Side-chain swaps in a minibinder against dynein light chain

The target is a dynein light chain from Opisthokonta: MADINNNSTKDLTECISISKNKAIIKSVDMNEDMKIDAIDCAISAIKKYNVEKDIAAYIKNEFDKKFGTTWHCIVGRNFGSYVTHETKHFIYFYLGQIAFLLFKSG

The starting design is a 74-residue minibinder: GPPTWRINVRVKKPNGRELYRIEYPLNRTPRYPTVEAARDEVIRLLRRRFPDAELRVEPPTEEGEDALIDVYLQ

Predicted complex (target, then binder):
Amino acid sequence: MADINNNSTKDLTECISISKNKAIIKSVDMNEDMKIDAIDCAISAIKKYNVEKDIAAYIKNEFDKKFGTTWHCIVGRNFGSYVTHETKHFIYFYLGQIAFLLFKSG
Amino acid sequence: GPPTWRINVRVKKPNGRELYRIEYPLNRTPRYPTVEAARDEVIRLLRRRFPDAELRVEPPTEEGEDALIDVYLQ
């Protein structure tokens, strides 16, 4: 017997392409304009910096400036996370094999 | 993985300039047995994400694309 209810509760997978960069959205609670800003910001950050800490700092600082404090950003290739965030202010996505967690709390 | 419908979305300014694309792969069976069912689910999602946008279903333009929807932002 097919369990249609299990399938109906999954979020749709989406893949966003901006120019030549493809972002895979793993989890999101964020309006569309801000979601696109997050992806653009991450693309800019990985062009400017090689160290994950510096990439995260760039993104956090840009979002604090653009949308108000306080944002938190984690960048890495293999990490677990469990966070509390303000509604409509959370995104978790990949660019290539690099994961980006960005959320507002506080 | 399981066979999917590839439902593509072009997000555009009011003047028609493309800003970015979204691809939604939706499982054909058992949930979406036709491309129309998959397309309609994506349309429902797009109505929620872009409540003020005009949506237009367009003929597919790329190989492997099962349906195409244009979203014109206000």

The site consists of a target strand running from Leu12 to Ile18, together with the helical residues Ser8, Asp11, Glu32 and Ile36. Nobody has measured binding here, so every structure and outcome is a computed prediction. Each variant is made from the best design so far, called the template, and compared with it.

1. P25Q replaces a proline in the binder's second strand. It has no contacts to describe, because the starting design cannot be placed reliably on the target. The variant is a far better predicted binder and becomes the template. Gln25 makes a backbone hydrogen bond with target Thr13. Proline lacks an amide hydrogen and fits strands poorly, so the gain probably comes from freeing the backbone to pair with the target's strand, more than from glutamine itself.

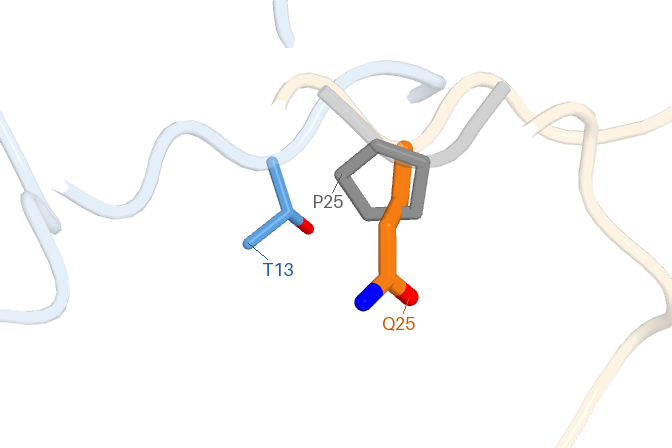
P25Q beside target Thr13, with the old side chain in gray, the new one in orange and the target in blue. Only one of the repeated predictions is pictured each time, with dashes for its possible hydrogen bonds; only those that persist from model to model count as bonds in the text.

2. Y20F/R21G alters the binder's loop residue Tyr20, which rests against target Ile36, and Arg21, whose backbone pairs with target Ser17. This gives a far poorer predicted binder, with no dependable placement. Losing the hydroxyl could matter, as could a glycine loosening the strand, but the two effects cannot be separated.

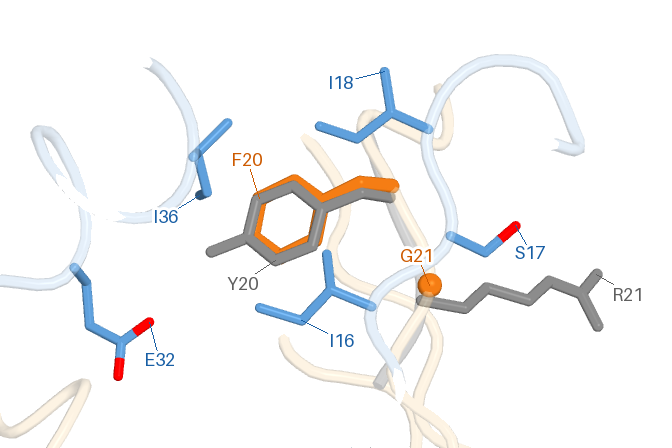
Y20F/R21G with target Ile16, Ser17, Ile18, Glu32 and Ile36.

3. Y24R swaps a strand tyrosine that lies against target Leu12 and Glu14. The variant is a poorer predicted binder. Arg24 keeps both contacts and adds a salt bridge to Glu14, but binder Ile22 loses its packing on target Ile16. The ring may seat this stretch of strand in a way that a charge pair cannot replace.

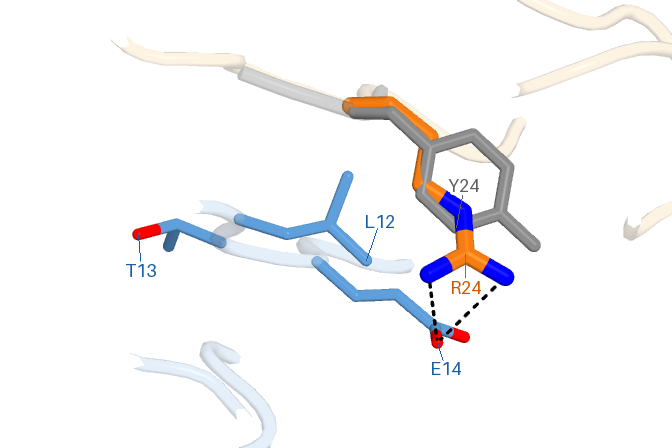
Y24R with target Leu12, Thr13 and Glu14.

4. In L19P/E23L/R48P, only Glu23 starts with a steady target contact, a backbone hydrogen bond to Cys15. The result is a poorer predicted binder. Leu23 keeps that bond and neither proline engages the target, so the contacts offer no explanation. One plausible cause is Pro48 disrupting the binder's helix.

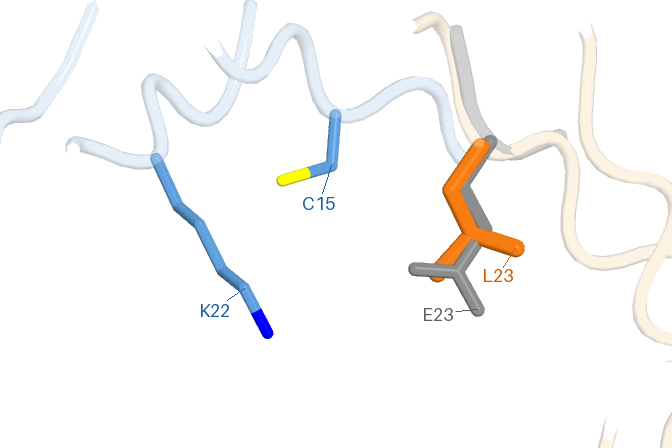
E23L with target Cys15 and Lys22.

5. Y24H/N27D/R49H changes Tyr24, which covers target Leu12 and Glu14; Asn27, which hydrogen bonds to target Asp11; and the helix residue Arg49, which forms salt bridges with target Glu14 and Glu32 near Lys35. Together they make a far poorer predicted binder, and its position shifts. His24 keeps its packing, Asp27 retains the backbone bond but puts a negative charge beside Asp11, and His49 only grazes Glu32. Repulsion and lost salt bridges may both contribute.

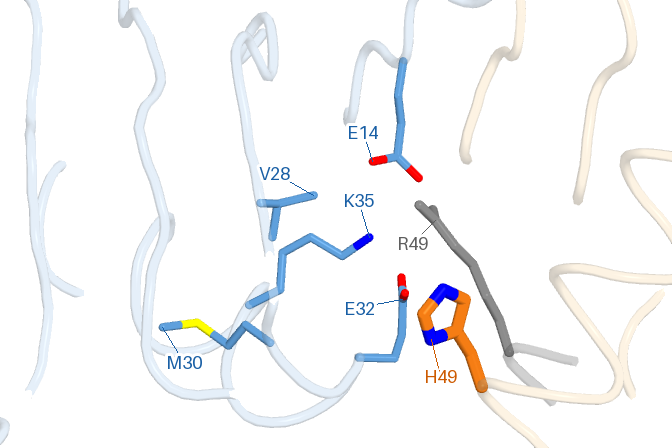
R49H with target Glu14, Val28, Met30, Glu32 and Lys35.

6. Y20F/E23Q/E41K involves the tyrosine on target Ile36, the glutamate paired with target Cys15, and a helix residue with no lasting target contact. The variant is a far poorer predicted binder and finds no reliable position. It shares Y20F with variant 2, which casts suspicion on the missing hydroxyl, although neither tests that swap alone.

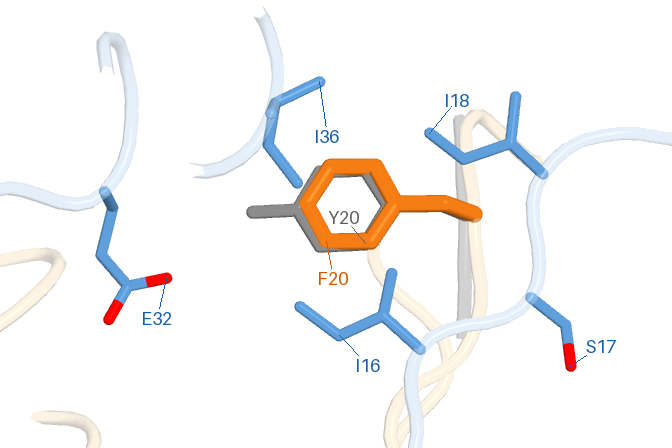
Y20F with target Ile16, Ser17, Ile18, Glu32 and Ile36.

7. Y20Q/L26F/F50R replaces binder side chains that lean on target Ile36, Leu12 and Glu32, respectively. What comes out is a far poorer predicted binder whose placement is uncertain. Removing two aromatic rings while enlarging Leu26 probably disturbs the fit in several places, and no single swap can be blamed.

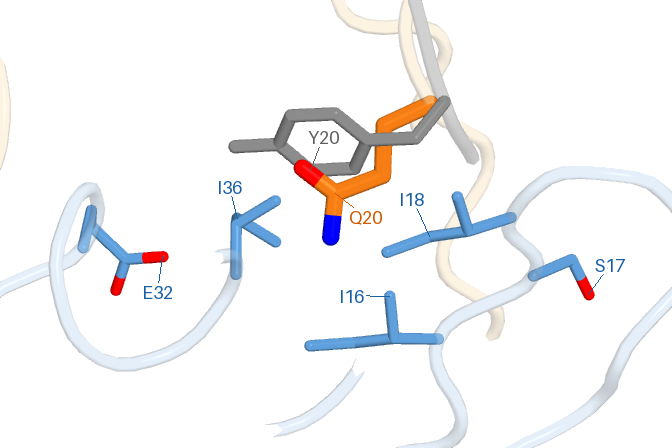
Y20Q, with the variant laid onto the template's pose, near target Ile16, Ile18, Glu32 and Ile36.

8. I22V/L26P/R49L changes Ile22, which sits on target Glu14 and Ile16; Leu26, on target Leu12; and Arg49, with its salt bridges to target Glu14 and Glu32. This variant is a poorer predicted binder. Val22 and Pro26 keep their partners, and Leu49 packs against Glu32 without the bridges. Binder Asn27 loses its backbone bond and packing with target Asp11, which suggests that the neighboring proline distorts the end of the strand.

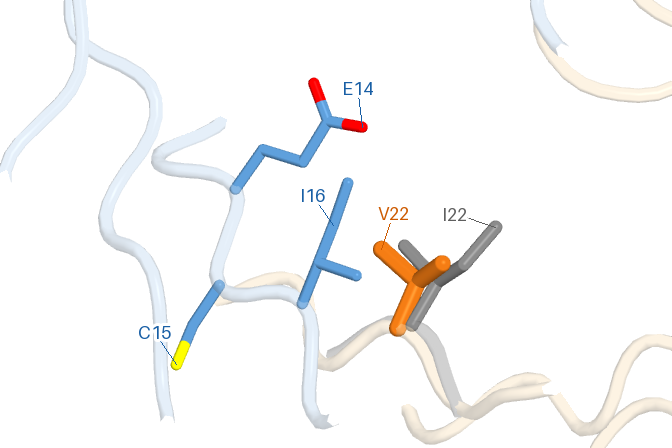
I22V with target Glu14, Cys15 and Ile16.

9. L45R swaps a helix leucine that just brushes target Leu12. It yields a poorer predicted binder, even though Arg45 makes fuller contact with Leu12. The contacts do not explain the loss, but placing a charge beside a hydrophobic side chain may cost more than the packing returns.

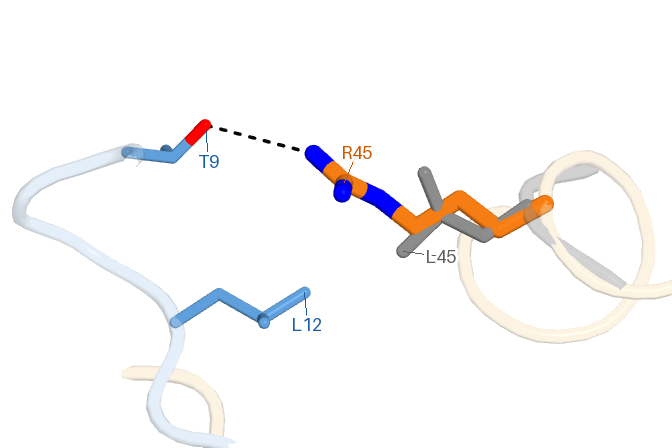
L45R with target Thr9 and Leu12.

10. Y24H/L26V alters two strand residues that meet target Leu12, with Tyr24 also reaching target Glu14. The pair gives a poorer predicted binder. Both new residues still touch Leu12, but His24 no longer packs against Glu14. The smaller side chains probably cover the target's strand less completely.

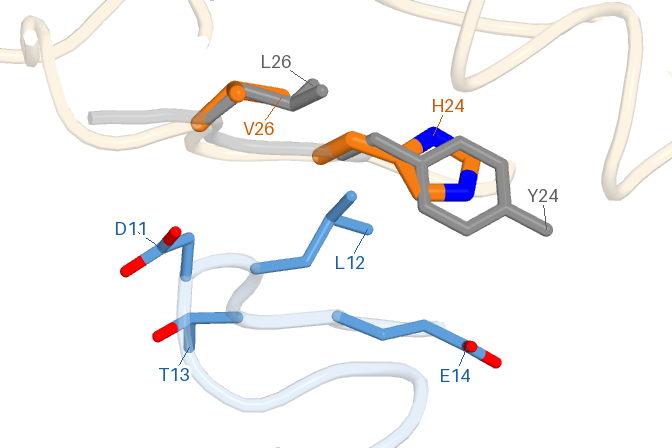
Y24H/L26V with target Asp11, Leu12, Thr13 and Glu14.

11. Y24L puts a branched aliphatic side chain in place of the ring on target Leu12 and Glu14. The variant is a far poorer predicted binder, with no trustworthy docking position. Hydrophobicity alone seems insufficient here. Taken with the arginine and histidine variants, this points to a preference for tyrosine's broad, flat side chain.

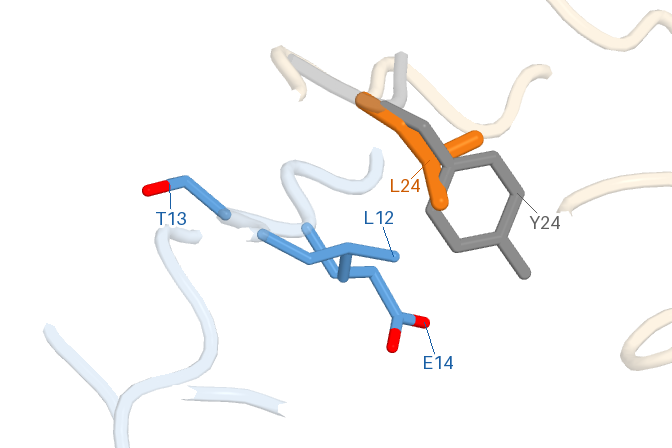
Y24L, with the variant laid onto the template's pose, beside target Leu12, Thr13 and Glu14.

12. E23L/R49L removes two binder charges: Glu23, whose backbone pairs with target Cys15, and Arg49, which bridges to target Glu14 and Glu32 close to Lys35. This is a better predicted binder, and both swaps enter the template. Leu23 keeps the backbone bond, while Leu49 only skims Glu32, so those salt bridges are dispensable in this combination. Leucine may suit the strand better than glutamate, and relief of repulsion from Lys35 may help. These swaps also appear in variants 4 and 8, making the prolines there likelier culprits.

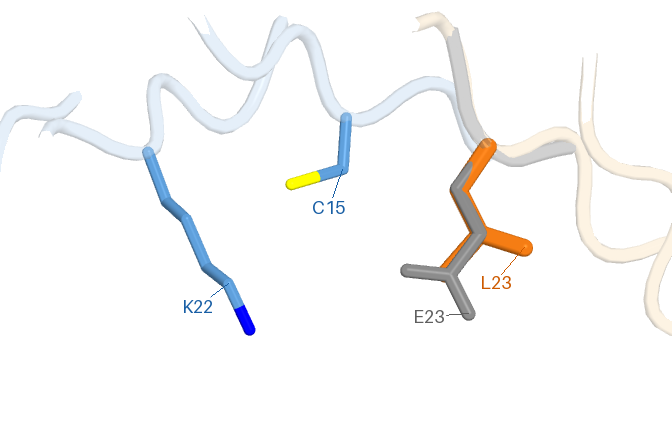
E23L beside target Cys15 and Lys22.

13. Y20V shrinks the loop tyrosine, which in the current template both contacts target Ile36 and hydrogen bonds to target Glu32. The outcome is a far poorer predicted binder that cannot be placed with confidence. This swap isolates position 20, and the likely reason is that valine has neither the ring's reach nor its hydroxyl.

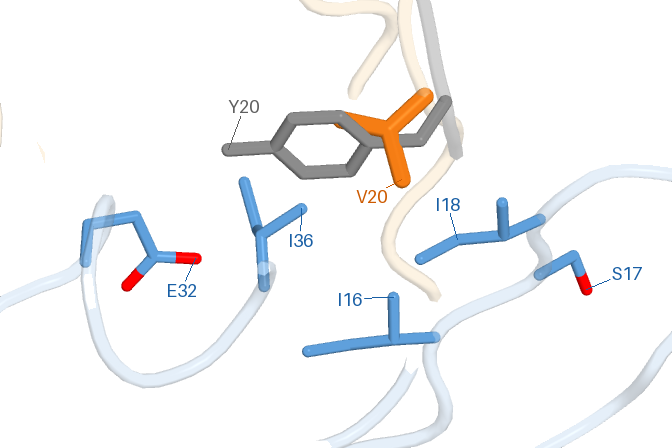
Y20V with target Ile16, Ser17, Ile18, Glu32 and Ile36.

14. Y20L/R21L replaces that same tyrosine on target Glu32 and Ile36, plus the arginine paired with target Ser17. The variant is a far poorer predicted binder and docks differently. Leu20 now meets target Phe103, and Leu21 lightly touches target Ser81 and Tyr82. The move fits the idea that Tyr20 anchors the binder at the original site.

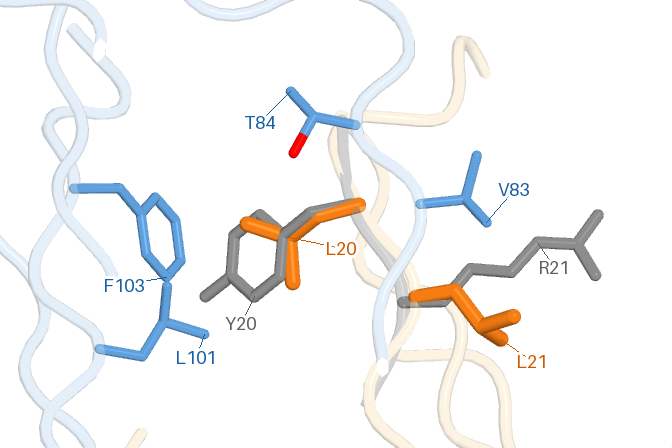
Y20L/R21L, with the template laid onto the variant's pose, near target Val83, Thr84, Leu101 and Phe103.

15. L19P/L49I/E58R changes two loop residues without steady target contacts, along with Leu49, which grazes target Glu32. A better predicted binder results, and it becomes the template. Ile49 packs against Glu32, Pro19 brushes target Ile18, and binder Tyr20 gains contact with target Ile16, while Arg58 has no steady partner. Proline may settle the loop around Tyr20 and isoleucine may fit more snugly, but neither is tested alone.

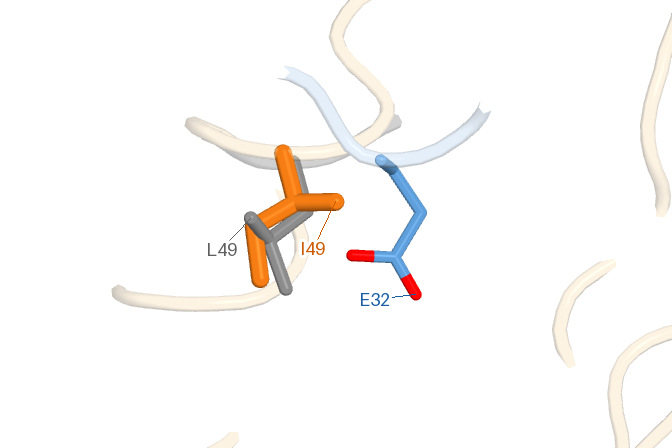
L49I with target Glu32.

16. I22R swaps the strand isoleucine lying across target Glu14 and Ile16. The variant is a poorer predicted binder. Arg22 keeps those contacts and forms salt bridges with target Glu14 and Glu32, but it approaches target Lys35, and binder Tyr20 loses its packing on target Ile16 and Ile18. As with Y24R, new charge pairing seems not to repay the disturbed packing nearby.

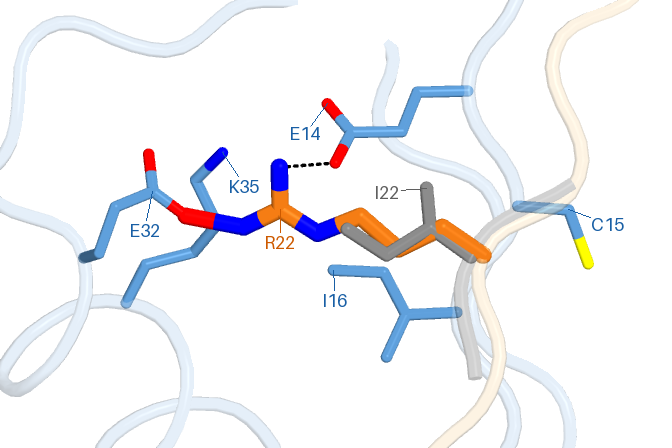
I22R with target Glu14, Cys15, Ile16, Glu32 and Lys35.

17. L26N/T29E changes Leu26, which rests on target Leu12, and the loop residue Thr29, in slight contact with target Asp11. This makes a far poorer predicted binder with no reliable placement. Asparagine is a poor partner for leucine and glutamate could repel Asp11, so either swap or both may be responsible.

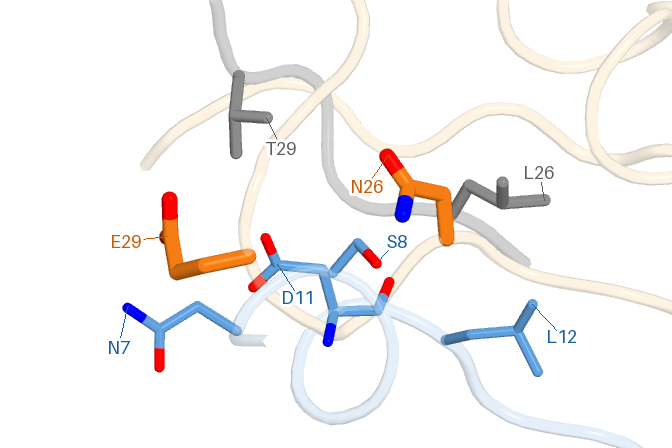
L26N/T29E, with the variant laid onto the template's pose, near target Asn7, Ser8, Asp11 and Leu12.

The best design overall is variant 15, which carries L19P/E23L/P25Q/R49I/E58R relative to the start. It is a far better predicted binder than the starting design, and its interface is modelled with confidence.

Final sequence: GPPTWRINVRVKKPNGREPYRILYQLNRTPRYPTVEAARDEVIRLLRRIFPDAELRVRPPTEEGEDALIDVYLQ

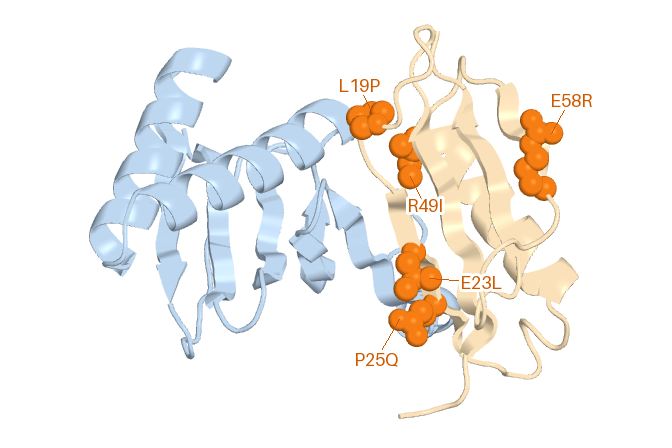
The final complex, with the target in pale blue, the binder in pale orange and the side chains that differ from the start as orange spheres.

Above all, the predictions favor a binder strand that can pair with the target's strand. Binder positions 21, 23, 25 and 27 make backbone hydrogen bonds with target Ser17, Cys15, Thr13 and Asp11, respectively. Their side chains should leave that pairing intact, and neutral Asn27 adds a further hydrogen bond to Asp11.

The alternating binder positions supply the packing. Tyrosine is favored at 20, against target Ile16, Ile18 and Ile36 with a hydrogen bond to Glu32, and at 24, over target Leu12 and Glu14. Isoleucine suits 22, and leucine appears to suit 26, though that position is never changed alone. At the edges, the binder's hydrophobic Ile49 and Phe50 lie against target Glu32, and its Arg31 meets target Ser8.

The predictions argue against proline within the pairing strand, smaller replacements for either tyrosine and, less certainly, proline in the helix or acidic residues near target Asp11. They also give little reason to match this site's acidic residues with added positive charge: arginine at binder position 22, 24 or 45 makes a poorer predicted binder, even where it gains a salt bridge.